# Shaping a nanobody against a uracil-DNA glycosylase-like protein

The target is a bacterial protein containing a uracil-DNA glycosylase-like domain. The site is a largely hydrophobic helix face, together with the loops and strands beside it.

Target sequence: MVITRAELESYRGQTLPDLVGPGLRLLFVGINPGLRAVAVGAPFGGGSNRFYPALFRAGITRAPIVASRGLSAEDRSELQQRGVGITSLVARASARADELDDAELVEGAVLLAAYRDVAIAAGIAVYDPPR

Starting nanobody: QVQLVESGGGLVQAGGSLRLSCAASGFTSPILVTAWYRQAPGKEREWVAAIFPGIGLTKYADSVKGRFTISRDNAKNTVYLQMNSLKPEDTAVYYCYVLSRRQYWGQGTQVTVSA

Predicted complex (target, then binder):
Amino acid sequence: MVITRAELESYRGQTLPDLVGPGLRLLFVGINPGLRAVAVGAPFGGGSNRFYPALFRAGITRAPIVASRGLSAEDRSELQQRGVGITSLVARASARADELDDAELVEGAVLLAAYRDVAIAAGIAVYDPPR
Amino acid sequence: QVQLVESGGGLVQAGGSLRLSCAASGFTSPILVTAWYRQAPGKEREWVAAIFPGIGLTKYADSVKGRFTISRDNAKNTVYLQMNSLKPEDTAVYYCYVLSRRQYWGQGTQVTVSA
């Protein structure tokens, strides 16, 4: 899929739905989604394949998920069955974390830490995924 | 201004029930977590139950599973804790907690369970 820089910028500020299921054991919590993730409709669905290949190498998925065209129903079901969830604390998309001002970065970090504390108390493992 | 006001505490005999309410006002950002914590005299504050609205998840501490139910009424901006089959070890000050743009705590409501 070829998405121009102008098209990517049109997704700025748009949102990406969470991926969560009832048997959640492992939650990946980011500060906000990237523009490519929103454009393709998949968390971590940009040109980088670091996240989904890492899940495969860790034995979490049966095969590497290719999210560049969005997550299939089968992909979503597999992640949910394995207890994997993906959410963002801030719903609006940006290209890079350094496009957030210093105050937004501090607020996001404090928010993520507070969220993690409650999730850990509730028995949910929480990780910061790559962008 | 954000405010959280707990109510519904009181004195109850073991085996009884109480319903705690947490009325929330002044929130302008999405709520990421709602939870109840409690603190018994001389002990650390401990987590009791939580709702993670964005992911639709509800969790309970093992000590209260099957006896307590956390719920929300979004129309009233109110979080509830239904406490059934109360035991003396449930005696504590119960605090409402909300994570939105930052952490917010209520003032607490006393629950006392007599033997």
């Amino acid at each position: 899929m070829v998405i121009t820089r102008a098209e990517l910028e049109s997704y700025r500020g748009q949102t990406l739905p969470d991926l969560v299921g009832p048997g959640l054991r492992l939650l990946f919590v980011g500060i906000n989604p990237g523009l490519r993730a929103v454009a393709v409709g998949a968390p971590f669905g940009g040109g980088s394949n670091r996240f989904y290949p890492a899940l495969f190498r860790a034995g979490i998925t049966r095969a590497p998920i290719v999210a560049s065209r969005g997550l299939s129903a089968e992909d979503r079901s597999e992640l949910q069955q394995r207890g994997v969830g993906i959410t963002s604390l801030v719903a609006r998309a940006s290209a890079r974390a350094d496009e957030l001002d210093d105050a937004e970065l501090v607020e996001g970090a404090v928010l993520l830490a507070a969220y993690r504390d409650v999730a850990i108390a509730a028995g949910i493992a929480v990780y910061d995924p790559p962008r | 201004q954000v405010q959280l006001v707990e109510s519904g505490g009181g004195l109850v005999q073991a085996g009884g029930s109480l319903r705690l309410s947490c009325a929330a006002s002044g929130f302008t950002s999405p709520i990421l977590v709602t939870a109840w914590y409690r603190q018994a005299p001389g002990k650390e504050r401990e987590w009791v139950a939580a709702i993670f609205p964005g992911i639709g998840l509800t969790k309970y501490a093992d000590s209260v599973k099957g006896r307590f139910t956390i719920s929300r009424d979004n129309a009233k901006n109110t979080v509830y804790l239904q406490m059934n089959s109360l035991k003396p070890e449930d005696t504590a000050v119960y605090y409402c907690y909300v994570l939105s743009r930052r952490q917010y705590w209520g003032q607490g409501t006393q629950v006392t369970v007599s033997a």

Every structure and every effect on binding here comes from a prediction model's assessment of the interface, not from measurement. Residues are numbered sequentially along each chain, not by an antibody scheme. All changes are made in the binder, each round building on the current lead, the best design so far.

## CDR2 between the helix and a target loop

Binder F52 rests against target Y115, V118, A119 and A122, so what does F52L do? By the model, it makes binding far less likely, and the starting design stays. No reliable pose emerges. Leucine is still hydrophobic, but probably cannot cover the helix as the flat ring does.

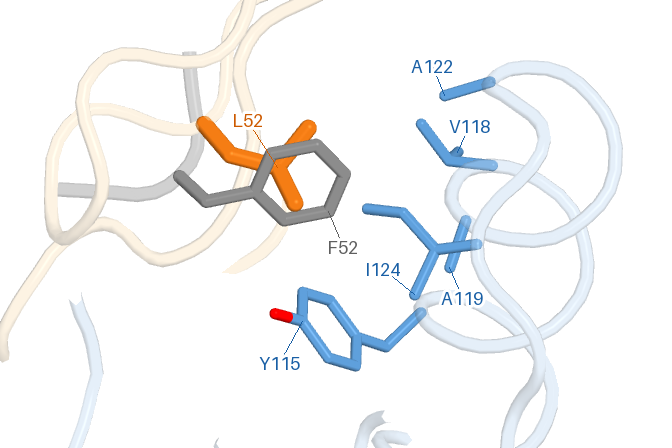
F52L near target Y115, V118, A119 and A122, with the old side chain gray, the new one orange and target residues blue. Throughout, dashed lines are the polar contacts of just the one model drawn; the discussion ignores those that don't recur across predictions.

Binder I55 touches target V20. How does I55P fare? The variant is predicted to be less likely to bind and is dropped. The model cannot place it with confidence, perhaps because proline restricts the loop's backbone and offers less side chain for packing.

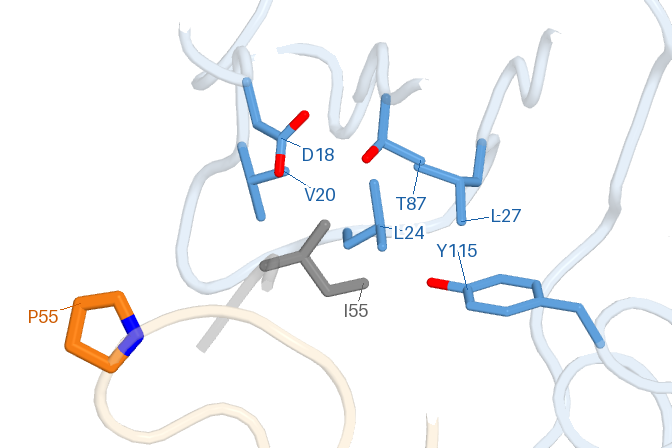
I55P laid onto the earlier design's pose, near target D18, V20 and T87.

Binder G54 only grazes target D18. What follows from G54K? Predicted binding becomes far more likely, and this is now the current lead. The lysine forms a salt bridge with target D18, hydrogen-bonds to T87 and S88, including the S88 backbone, and lies against A91. Its long, positively charged side chain apparently reaches polar partners that glycine leaves unused.

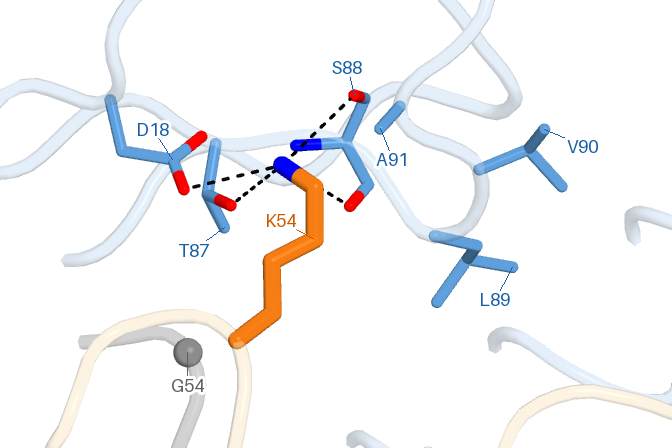
G54K with target D18, T87, S88 and A91.

## Along the helix and the neighboring strands

Binder I55 now meets target D18, V20 and T87, while binder Y97 sits on target V118. What about I55W+Y97R? The model sees about the same chance of binding, so neither is kept. W55 hydrogen-bonds to target D18 and contacts V20, T87 and Y115, while R97 trades target V118 for a salt bridge with D117. Packing lost elsewhere may offset these gains.

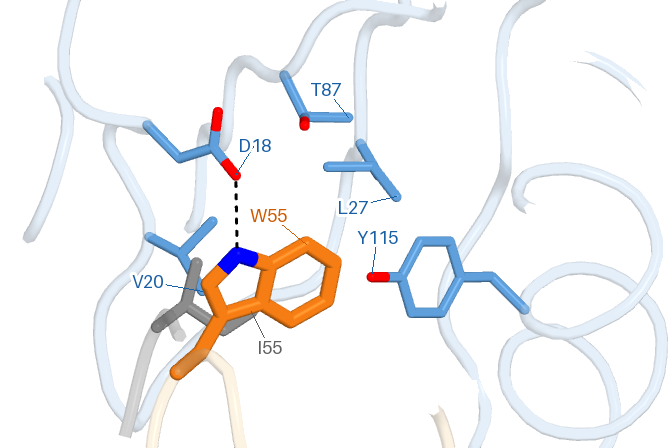
I55W with target D18, V20, T87 and Y115.

In CDR1, L32 touches target L89 and Y115, and in CDR2, K54 holds target D18, T87 and S88. Where does L32K+K54R take the design? It is less likely to bind, by the model, and is set aside. K32 keeps the leucine's partners and adds target L111. R54 retains the salt bridge but loses the hydrogen bond to the target's S88 side chain. Either that loss or a charge among hydrophobic neighbors could be responsible.

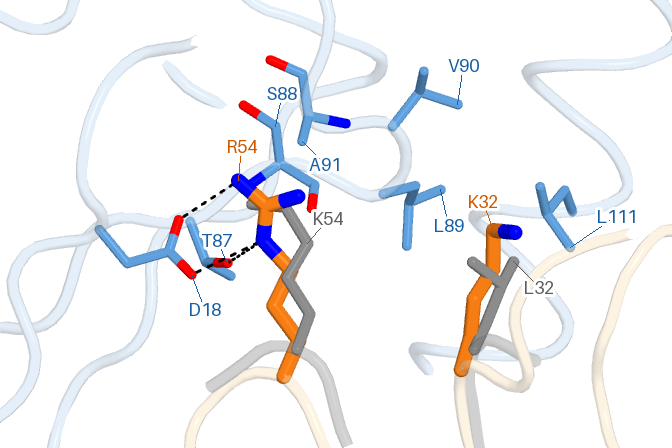
L32K+K54R with target D18, T87, S88, L89 and L111.

With binder L32 still on target L89 and Y115, and binder Y97 on target V118, what comes of L32D+Y97I? The computed likelihood of binding falls sharply, and the current lead stands. There is no trustworthy pose to inspect. Burying an aspartate against a hydrophobic surface is a plausible cost, though the two changes cannot be separated.

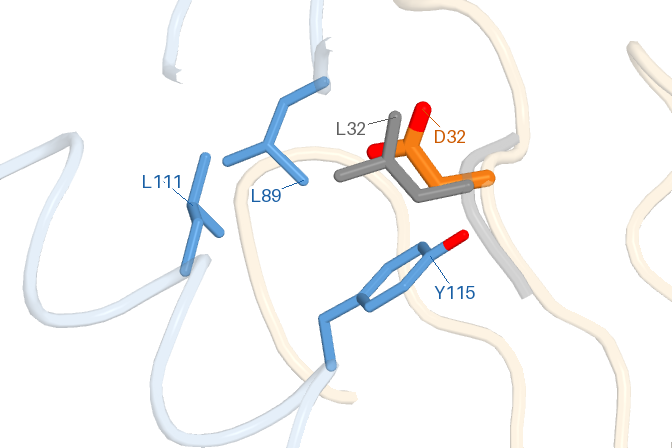
L32D laid onto the earlier design's pose, near target L89, L111 and Y115.

R101 in CDR3 makes a salt bridge with target E107. What is the effect of R101N? Predicted binding is about as likely as before, and arginine stays. The asparagine loses the bridge and only brushes target L111, suggesting that this charge pair contributes little.

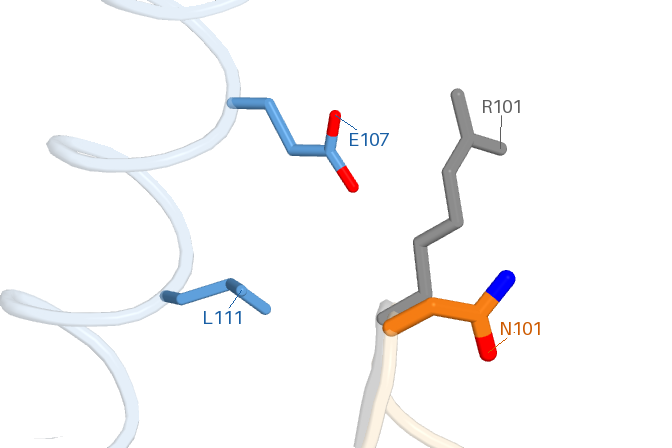
R101N with target E107 and L111.

What happens with I55W alone, replacing the isoleucine that meets target D18, V20 and T87? The model finds binding less likely, so the change is not adopted. The tryptophan hydrogen-bonds to target D18 and additionally reaches L24, L27 and Y115, but binder L32, F52 and K54 each lose some packing. In this setting, the large ring may fit at its neighbors' expense.

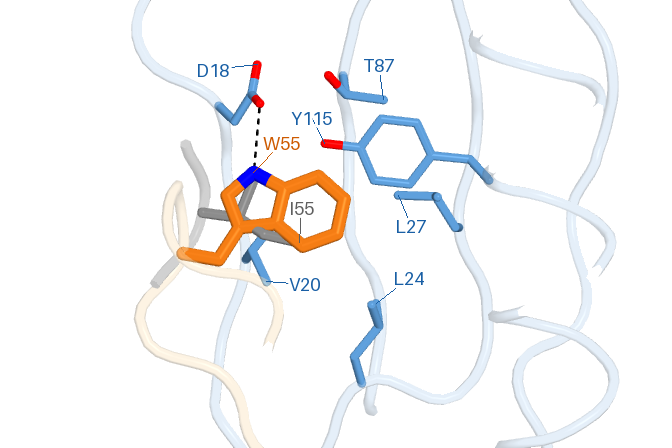
I55W with target D18, V20, L24, L27, T87 and Y115.

And Y97R alone, replacing the tyrosine on target V118? The predicted chance of binding hardly moves, and tyrosine remains. The arginine bridges to target D117 and still touches V118, while binder F52 loses target V118 and binder Q103 loses target A114. Gains and losses seem to cancel.

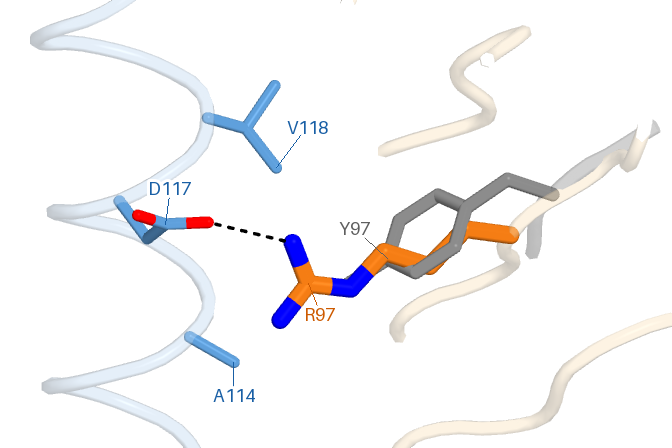
Y97R with target A114, D117 and V118.

## The binder's loops around target A114 and Y115

Binder G56 has no stable partner, and binder L99 lies against target A114 and Y115. How does G56R+L99N turn out? This design is more likely to bind, by the model, and becomes the current lead. R56 makes no lasting contact either, and N99 keeps only target A114. The pose shifts, bringing binder L32 onto target V110 and A114, and binder V33 onto target A114. The new seating may help, but the contacts do not show which change matters.

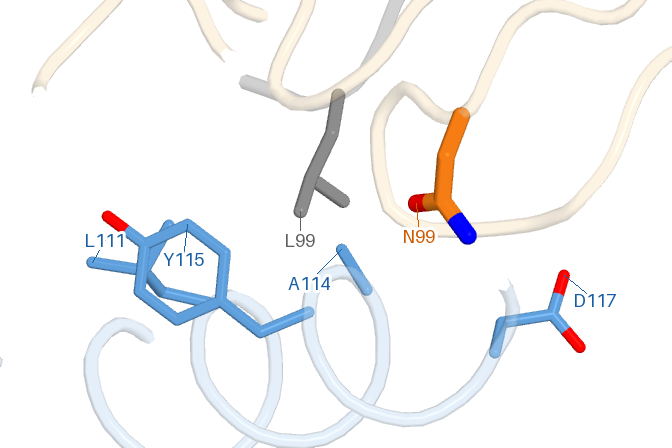
L99N with target L111, A114, Y115 and D117.

Binder L32 now touches target V110, L111 and A114, and binder I55 touches target V20 and T87. What does L32I+I55W bring? The modelled likelihood of binding rises, and both changes carry forward. I32 contacts target L111, A114 and Y115. W55 hydrogen-bonds to target D18 and nestles among V20, L27, T87 and Y115. Since I55W alone is unfavorable in the earlier setting, the shifted pose or I32 may help accommodate the ring.

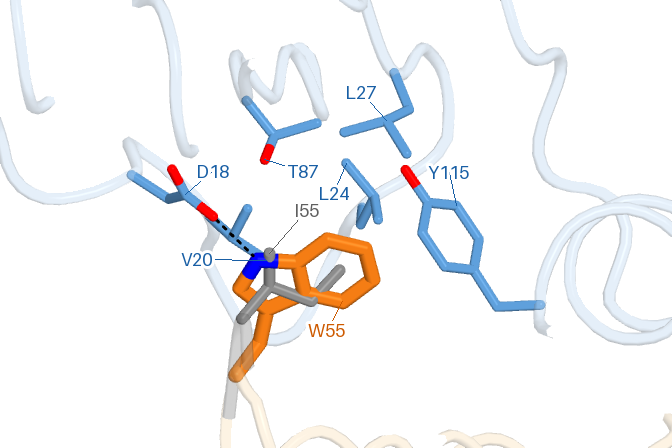
I55W among target D18, V20, L27, T87 and Y115.

Binder K54 pairs with target D18, and binder N99 now hydrogen-bonds to the backbone of target A114. What if K54G+N99L restores the starting residues? Binding is far less likely in the prediction, so K54 and N99 stay. Glycine has no steady contact, and leucine touches target A114 and Y115 without the hydrogen bond. Given the earlier G54K result, the lost salt bridge probably accounts for at least part of the drop.

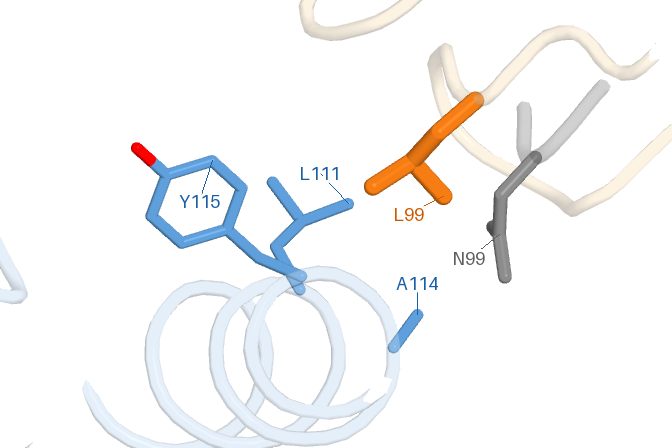
N99L with target L111, A114 and Y115.

## The pocket beside target D18

Binder W55 spans target D18, V20, L27, T87 and Y115. How does the design respond to W55A? It becomes far less likely to bind, by the model, and the current lead is unchanged. No dependable pose is found. A lone methyl group presumably leaves the pocket mostly empty.

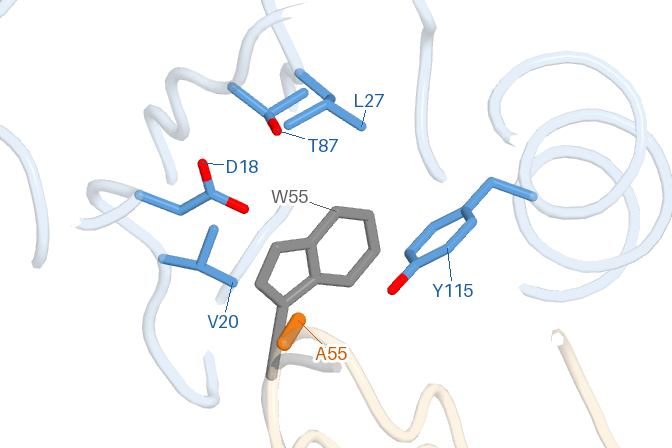
W55A with target D18, V20, L27, T87 and Y115.

The same tryptophan also donates a hydrogen bond to target D18, so what does W55F do? The predicted chance of binding falls, and tryptophan is retained. Phenylalanine touches the same target residues but lacks the ring NH. That points to a role for the hydrogen bond, although the smaller ring may also matter.

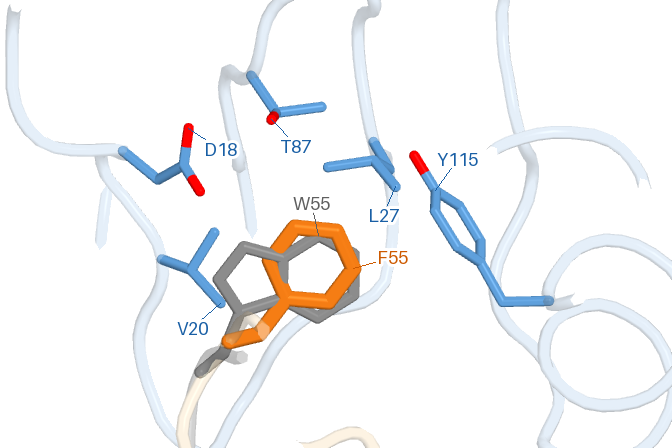
W55F with target D18, V20, L27, T87 and Y115.

## The helix face around target V118

Binder F52 covers target Y115, V118 and A119. What is the result of F52W? The model rates it less likely to bind, and phenylalanine stays. The tryptophan keeps those partners, adds target I124 and hydrogen-bonds to the Y115 backbone. However, binder V33 loses target Y115, and binder N99 loses its hydrogen bond, so the extra bulk may disturb the surrounding fit.

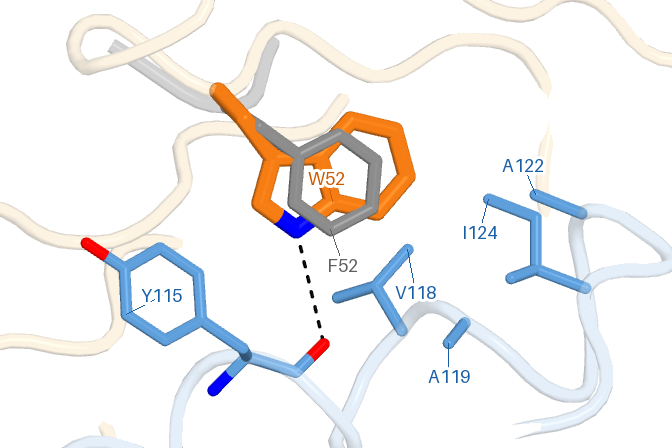
F52W with target Y115, V118, A119 and I124.

Binder V33 contacts target Y115 and V118, while binder N99 bonds to the target's A114 backbone. What about V33Y+N99Q? Computed binding is much less likely, and both changes are discarded. Y33 keeps only target V118, and Q99 touches target A114 and V118 without the hydrogen bond. Either larger side chain could be crowding the helix.

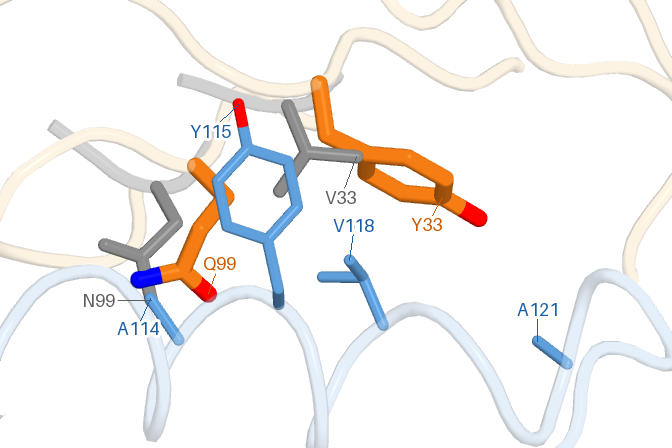
V33Y+N99Q with target A114, Y115, V118 and A121.

With binder F52 on target Y115, V118 and A119, and binder L57 on target P22 and L24, how does F52I+L57I fare? By the model it is far less likely to bind, so the current lead holds. I57 keeps the leucine's partners, whereas I52 reaches only target Y115. Losing the ring is the likelier cause, in line with F52L, though this round does not isolate it.

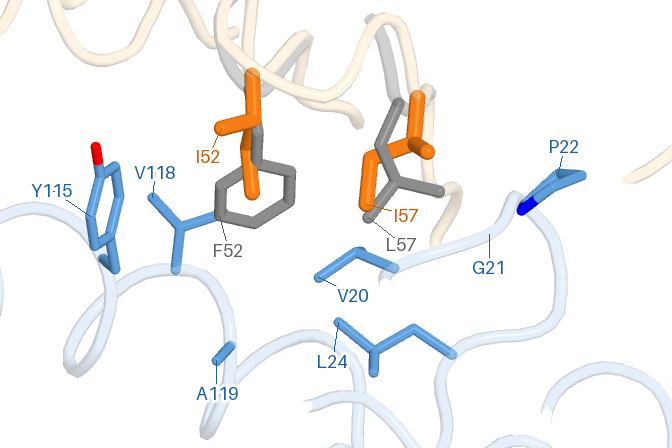
F52I+L57I with target P22, L24, Y115, V118 and A119.

## The whole interface

The best design carries L32I+G54K+I55W+G56R+L99N. It has a confidently predicted interface and, by the model, is far more likely to bind than the starting nanobody.

Final nanobody: QVQLVESGGGLVQAGGSLRLSCAASGFTSPIIVTAWYRQAPGKEREWVAAIFPKWRLTKYADSVKGRFTISRDNAKNTVYLQMNSLKPEDTAVYYCYVNSRRQYWGQGTQVTVSA

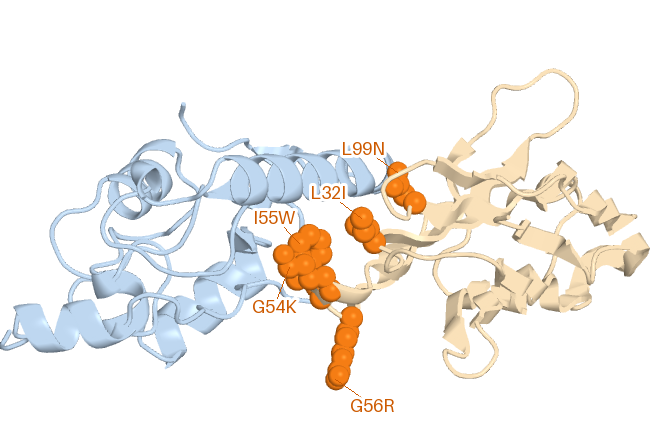
The final complex, with the target pale blue, the binder pale orange and side chains that differ from the start as orange spheres.

The predictions favor a binder anchored through CDR2. They favor phenylalanine at 52 across target Y115, V118 and A119, and lysine at 54 paired with target D18. In the final setting, they also favor tryptophan at 55, which fills the neighboring pocket and hydrogen-bonds to that same aspartate.

Along the helix, the favored design uses compact hydrophobic side chains at binder positions 32 and 33, and a short amide at 99 that reaches the target's A114 backbone. These preferences are less certain because they come from paired changes. Salt bridges to target E107 or D117 make little predicted difference.

The predictions argue against aliphatic or bulkier replacements for binder F52, glycine at 54, and proline or alanine at 55. More tentatively, they argue against a charge at 32 and larger side chains at 33 and 99. Extra contacts alone do not ensure a better predicted design, because a side chain also has to suit the pose its neighbors allow.